# Fitting a helical minibinder to ArsR1

This site on ArsR1 poses a familiar chemical problem: greasy side chains spread across several helices, with charged and polar groups among them. A binder has to cover the grease without stranding those groups away from water or a partner.

Target sequence: MTAHKEHLGEEHDALVKRGQSHVPDEKTAKELSELFKVVSDPTRIKILWAIGGGEVCVCCISELLGMSVSAVSHQLKTLRQAHLVKARREGRNIYYSLDDHHVKILLDVLLEHMEE

Starting 81-residue minibinder: SEEEKKELARQLIPAAEYFVENTKDEQEKLGAYIILVLLHKNLKDSGFKYAVKRFKEYVETIPDNPQAKELVEIVEKLENS

Predicted starting complex, target first:
């Protein structure tokens, strides 16, 4: 139970609500929208989980998840457009990894309990 | 690092709450609820049970969404872990 703050009850709530009315700018709102749409899709969560262990080629993801290569490639394009993964070309192969350290931290937070 | 994870969670919870309250997009709302569940689970705070309750109540309003059904299974595993 939260501690009771009688003398600041109504006035405190009004001040907090004014501070919390800050609307994110359009770019930030768009990035958050893409993130939330990604995590609403269990298939994309599984792909991100597969990549979280390190750099992976499309064929390995296809085999691991039992999906066609074309289906995995389509999902990876969407994830790249959402700035969650990046691609690296090495000869004929394209490898995917998490876009940066902050994305890895995010996925560790979100997916830590799903490994059981 | 654990401090980086907690800082990220503190930044994302208000954003997810904003979207839960303001969005009309079903996928955005599902995603925002899932983020809240996962963040509160990671923080191990008292908000986890409430986040799960809110998520399940929302899913009851969209009974024909198959992604939501699969997400309920994921959340129920988190409750039992």
């Amino acid at each position: 139970m939260t501690a009771h703050k009688e003398h600041l009850g109504e006035e405190h709530d009004a001040l907090v609500k004014r501070g919390q009315s800050h609307v994110p700018d359009e770019k930030t709102a768009k990035e958050l929208s893409e993130l939330f749409k990604v995590v609403s899709d269990p298939t994309r969560i599984k792909i991100l989980w597969a990549i979280g262990g390190g750099e992976v080629c499309v064929c390995c993801i296809s085999e691991l998840l039992g999906m066609s290569v074309s289906a995995v490639s389509h999902q990876l394009k969407t994830l790249r457009q959402a700035h969650l993964v990046k691609a690296r070309r090495e000869g004929r192969n394209i490898y995917y990894s998490l876009d940066d350290h902050h994305v890895k931290i995010l996925l560790d937070v979100l997916l830590e309990h799903m490994e059981e | 690092s654990e401090e980086e994870k907690k800082e990220l969670a503190r930044q994302l919870i208000p954003a997810a709450e904003y979207f839960v309250e303001n969005t009309k997009d079903e996928q955005e709302k599902l995603g925002a609820y899932i983020i809240l569940v996962l963040l509160h689970k990671n923080l191990k705070d008292s908000g986890f049970k409430y986040a799960v309750k809110r998520f399940k109540e929302y899913v009851e309003t969209i009974p024909d969404n198959p992604q939501a059904k699969e997400l309920v299974e994921i959340v129920e595993k988190l409750e039992n872990s």

Every structure and binding outcome here is a computer prediction, with nothing measured at the bench. Each round changes the binder, starting from the best design so far, and is judged against that design. Only improvements carry forward.

## Helix 4 and helix 1

Round 1. Would I74W make the binder hold the target any differently?

Prediction: No, essentially no differently. On helix 4, tryptophan rests against the target's M114 just as isoleucine does, so the larger ring finds no new partner. Elsewhere, binder N42 loses its hydrogen bond to target E112.

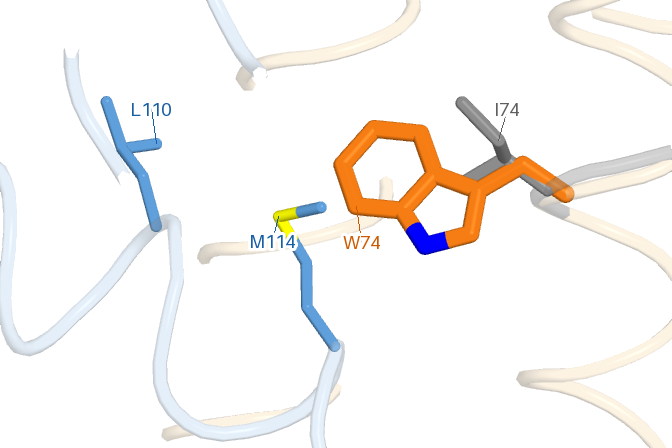
I74W beside target L110 and M114, with the old side chain gray, the new one orange and target residues blue. Here and below, any dashes link polar atoms that lie close in one sampled model; the text goes by what most predictions agree on, which may be fewer bonds.

Round 2. Does Q11K help or hurt binding?

Prediction: Neither. This helix 1 position makes no lasting target contact as glutamine or lysine, which probably leaves the added charge little to act on.

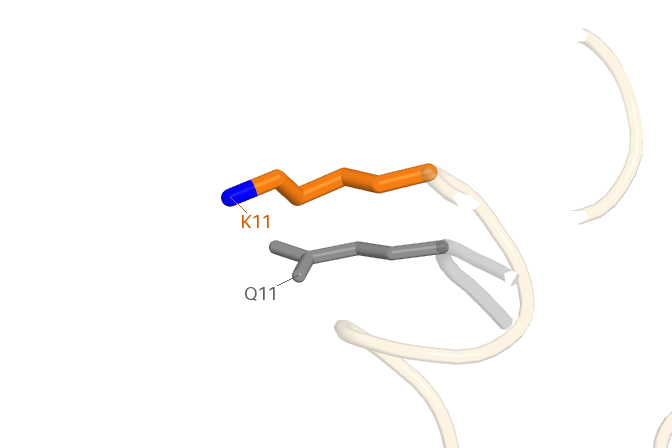
Q11K, with no target residue near enough to draw.

## The polar edge, from target S33 to P42

Round 3. How would E28S alter engagement with the target?

Prediction: It weakens engagement. The helix 2 glutamate hydrogen-bonds to target S33 and lies against both S33 and K37. Serine keeps the bond but gives up the packing, and binder A16 loses touch with target F36. Glutamate's reach, and perhaps its charge near lysine, seems to matter.

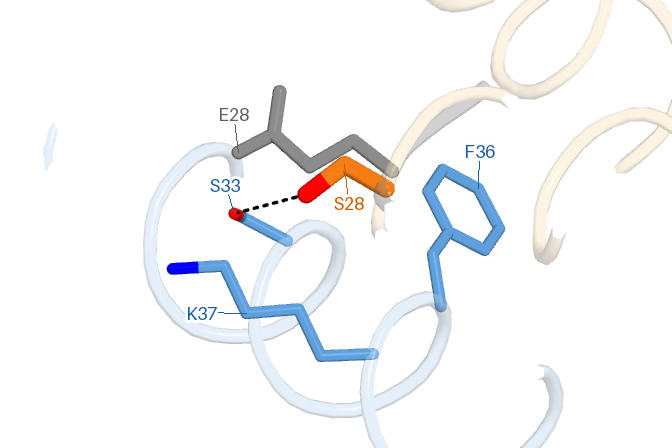
E28S with target S33, F36 and K37.

Round 4. Up, down or flat: binding after P66D+Q67N+I74W?

Prediction: Up, and all three helix 4 changes are kept. Position 66 has no steady contact either way, and N67 retains glutamine's contact with target P42. W74 now reaches target I45 as well as M114, while binder Q27 meets target K37. Since I74W alone is neutral, the gain appears to need at least one of its companions.

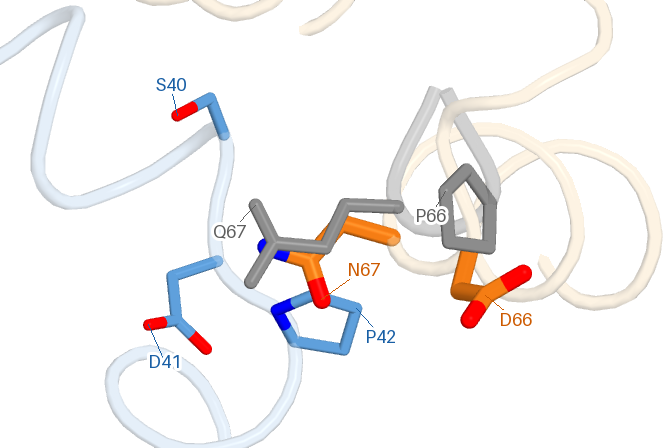
Q67N and P66D near target S40, D41 and P42.

Round 5. Briefly, what does E21K+I35V+A68G do to binding?

Prediction: No real effect. Binder positions 21 and 68 stay off the interface. On helix 2, the shorter V35 still touches target F36 and L110 but lets go of V39, while binder Y18 picks up target V23.

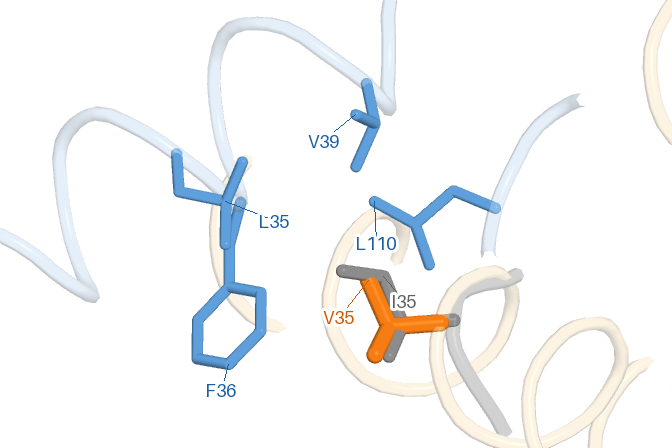
I35V among target L35, F36, V39 and L110.

Round 6. Would reverting with N67Q make any difference to binding?

Prediction: Yes, it binds more weakly. Glutamine stays against target P42 and even adds a hydrogen bond to the backbone of target S40. However, binder L30 and L39 lose target S40 and L110, respectively. The shorter asparagine may let helix 2 seat better.

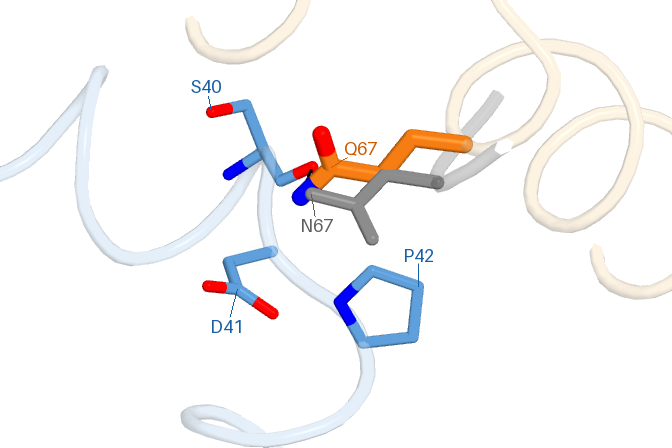
N67Q with target S40, D41 and P42.

Round 7. Does E4V+E28K+L30Y+L71Q help or hurt?

Prediction: It hurts badly, and the binder can no longer be placed reliably. Beforehand, binder E4 touches target I105, and both leucines cover target S40. Putting lysine near target K37, enlarging one leucine and making the other polar are all plausible culprits, but the new contacts are unknown.

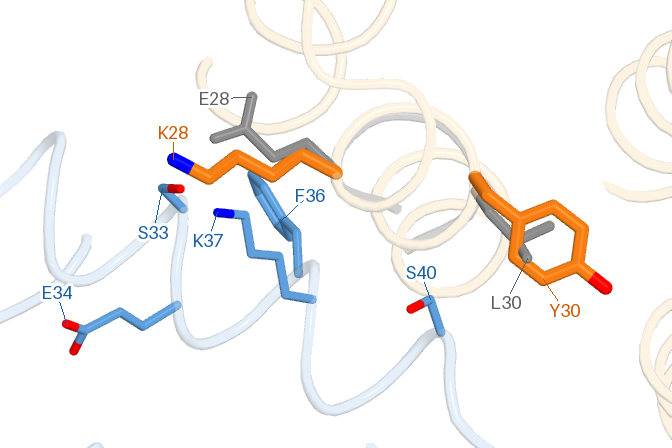
E28K and L30Y laid onto the earlier design's pose, with target S33, E34, F36, K37 and S40.

## Helix 2 and its neighbors

Round 8. How would L12N+K41N+E70Q affect engagement?

Prediction: It weakens engagement. On helix 4, neutral Q70 keeps target P42 but loses the salt bridge to K46. On helix 2, N41 gives up lysine's contact with target H113, while binder position 12 only grazes the target before and after. Any of the three could contribute.

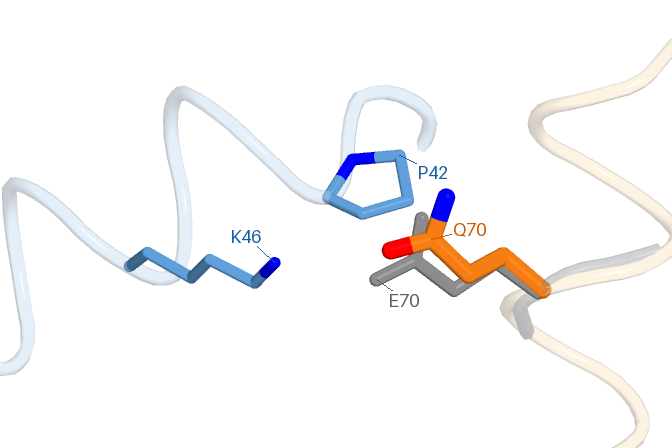
E70Q with target P42 and K46, the old binder laid onto the new pose.

Round 9. Is binding up, down or flat after L12I+L38Y+S81T?

Prediction: Flat. Tyrosine takes over leucine's contact with target L110, and binder positions 12 and 81 remain marginal. Contacts shift elsewhere, including a new salt bridge from binder K5 to target E112, without net benefit.

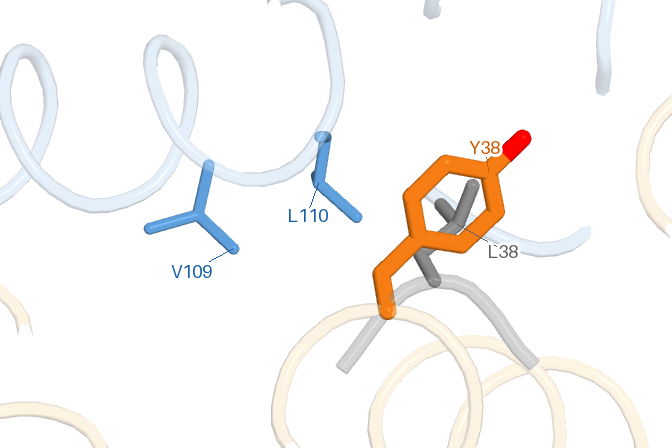
L38Y beside target V109 and L110.

Round 10. In short, E4L+I35V+L39E and binding?

Prediction: Impaired. Binder position 4 still touches target I105, but V35 retains only target F36, and E39 shifts from target L110 to L106. Given I35V's neutral showing in round 5, a charge among those leucines is the likelier problem, though it is not tested alone.

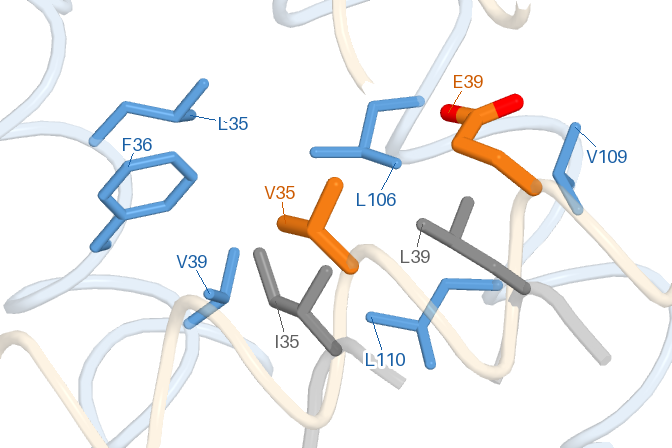
I35V and L39E with target L35, F36, V39, L106, V109 and L110.

Round 11. Would Q27A+K29L+I35V+K49P bind any differently from the best design so far?

Prediction: Yes, more strongly, and all four carry forward. A27 still touches target K37, V35 drops target V39, and binder positions 29 and 49 remain out of contact. Binder I34 and Y18 gain target V39 and V23, respectively, while binder D25 loses its salt bridge to target K37. These trades do not clearly explain the gain.

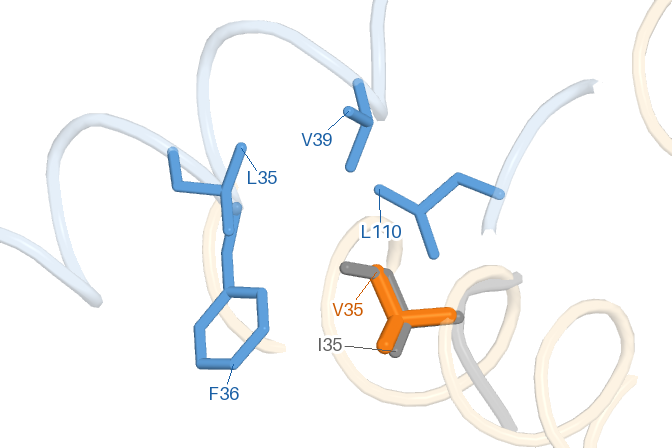
I35V facing target L35, F36, V39 and L110.

Round 12. Does I34F hurt or help binding?

Prediction: It helps, and is kept. Where isoleucine touches target V39, phenylalanine reaches target I45. Binder V35 regains target V39, and binder W74 adds target P42 and K46. The ring seems to help helices 2 and 4 close around one hydrophobic patch.

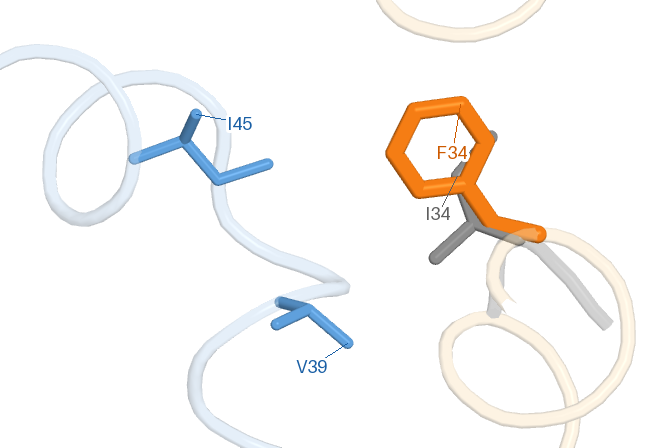
I34F with target V39 and I45.

## The patches around target F36 and P42

Round 13. What would E21K+A27Q+L39S+W74M do to engagement?

Prediction: Weaken it. Serine at binder position 39 loses target L110, and M74 keeps target P42 and M114 but loses I45 and K46. Binder position 21 remains uninvolved, and 27 stays on target K37. Reduced nonpolar coverage is a reasonable suspect.

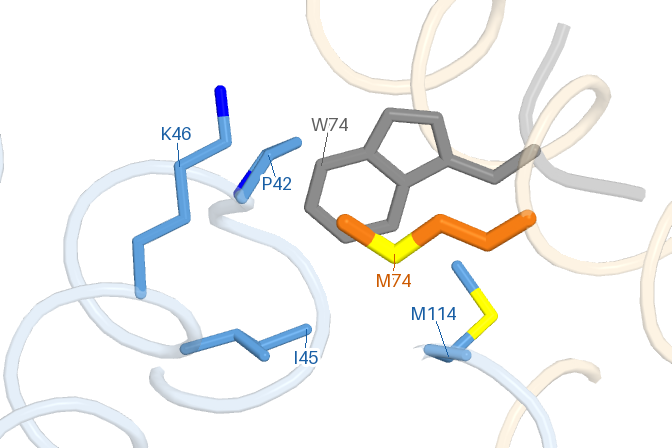
W74M with target P42, I45, K46 and M114.

Round 14. Up, down or flat after K6R+P14S+A15G+Y18W?

Prediction: Flat. Along helix 1, W18 adds target V23 to tyrosine's contact with P24, while G15 only brushes target L32, where alanine sits firmly. These effects may cancel. Binder positions 6 and 14 have no steady contacts either way.

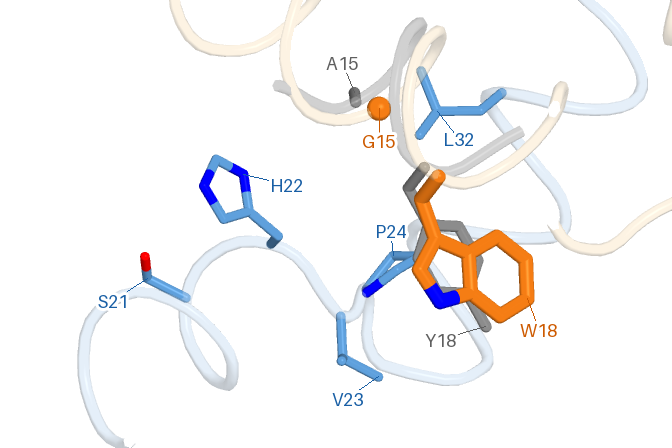
Y18W and A15G near target S21, H22, V23, P24 and L32.

Round 15. Briefly, how does binding fare with F19V+E21D+D25F+W74F?

Prediction: Severely impaired. On helix 1, F19 spans target A29, L32, S33 and F36, whereas valine reaches only F36. F74 keeps target M114 and finds H113, but abandons P42, I45 and K46. Binder D21 and F25 make no steady contact. Shrinking both aromatics probably costs too much packing.

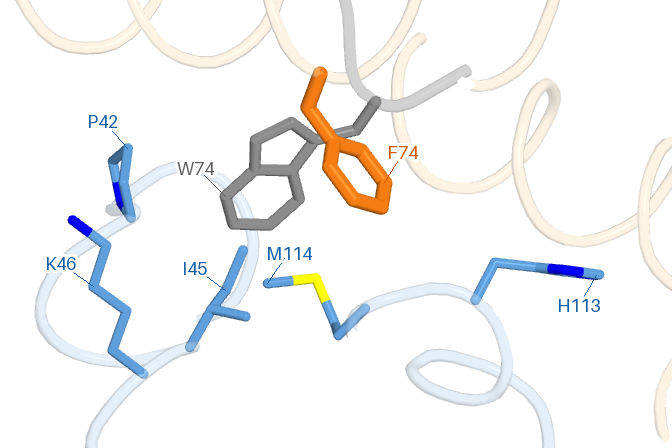
W74F with target P42, I45, K46, H113 and M114.

Round 16. Would A16M leave binding any different?

Prediction: Yes, far weaker. Both side chains touch target F36, but with methionine, binder A15, F19 and V35 lose target L32, A29 and V39, respectively. The extra bulk apparently props the surfaces apart.

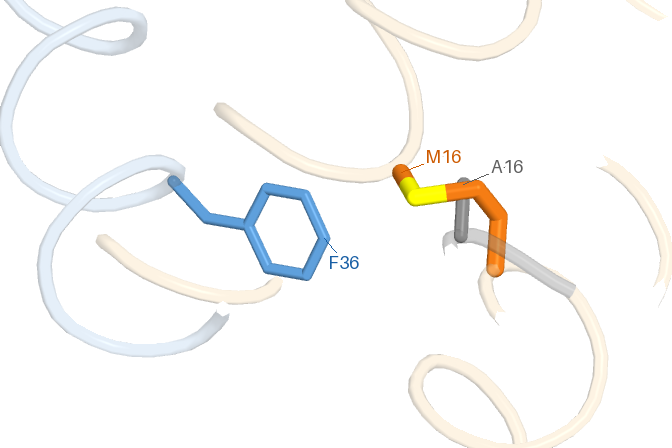
A16M against target F36.

Round 17. Does A16V+L39M+W74M+S81L help or hurt?

Prediction: It hurts greatly. V16 still meets target F36, but binder A15 again loses target L32. M39 moves from target L110 to L106, M74 loses target I45 and M114, and the terminal L81 leaves target E116. Crowding at binder position 16 would echo round 16, though the blame cannot be separated.

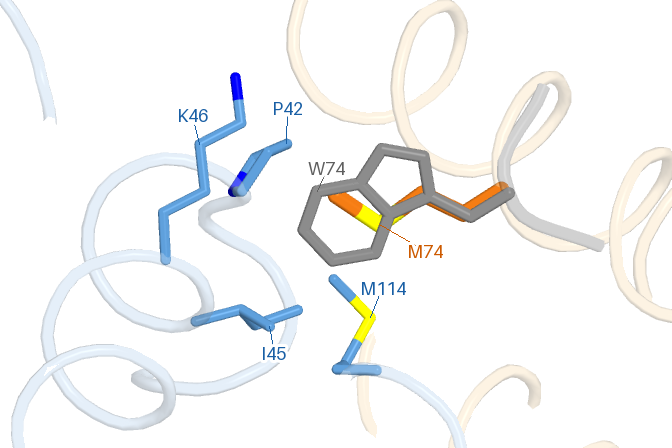
W74M beside target P42, I45, K46 and M114.

Round 18. How would A15G+A27E+N42F+W74M change engagement?

Prediction: It stays about the same. M74 loses target I45 and K46, G15 loosens from target L32, and E27 remains on target K37. F42 gives up a hydrogen bond to target V109's backbone but lies against V109 and E112, and binder K5 gains a salt bridge to target D108. Methionine at 74 is thus either tolerable or compensated here.

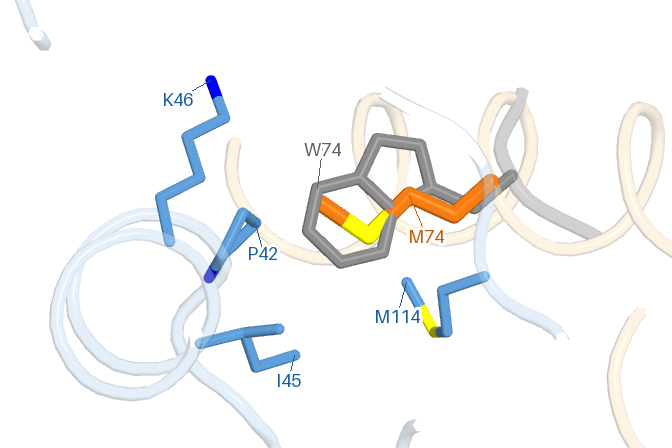
W74M facing target P42, I45, K46 and M114.

Round 19. Does binding go up, go down or stay flat with E28H+N67K+L71W?

Prediction: Far down, with no trustworthy pose from which to read new contacts. The changes replace the glutamate beside target S33 and K37, plus two helix 4 residues lying against target P42. Lost polar pairing and crowding are both possible.

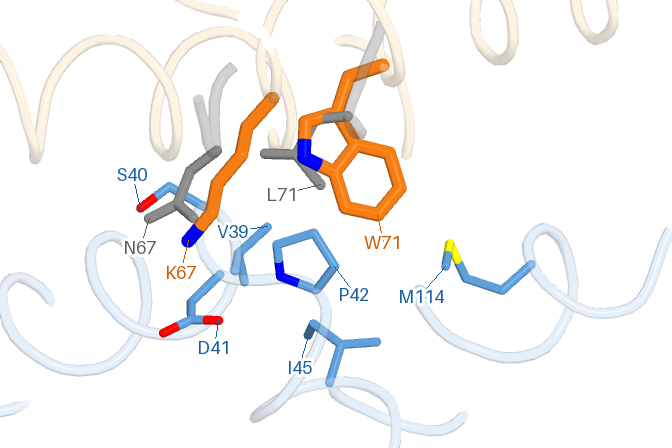
L71W and N67K laid onto the earlier design's pose, with target V39, S40, D41, P42, I45 and M114.

## The whole interface

The best design comes from round 12 and is predicted to bind far better than the start. It carries Q27A+K29L+I34F+I35V+K49P+P66D+Q67N+I74W.

Final sequence: SEEEKKELARQLIPAAEYFVENTKDEAELLGAYFVLVLLHKNLKDSGFPYAVKRFKEYVETIPDNDNAKELVEWVEKLENS

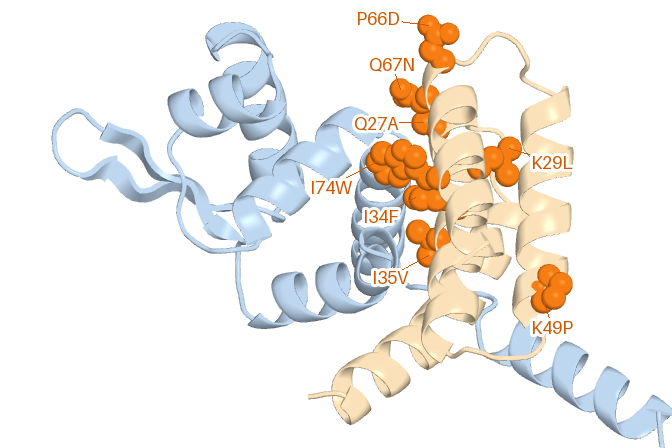
The final complex, with the target pale blue, the binder pale orange and side chains that differ from the start as orange spheres.

The predictions favor broad hydrophobic coverage, sized to each spot. Around target F36, that means a small alanine at binder position 16 beside a wide aromatic at 19. Around target I45, they favor binder F34, with W74 alongside, although tryptophan brings no gain alone. Binder positions 35, 38 and 39 cover target L110 with nonpolar surface, with some latitude at 35 and 38.

At the edges, the predictions favor binder E28 over serine and N67 over glutamine. The salt bridge from binder E70 to target K46 also looks worth keeping, on less direct evidence. They argue most clearly against bulk at binder position 16 and, from combined changes, against shrinking F19, making L39 polar, or replacing E28 and L71 together.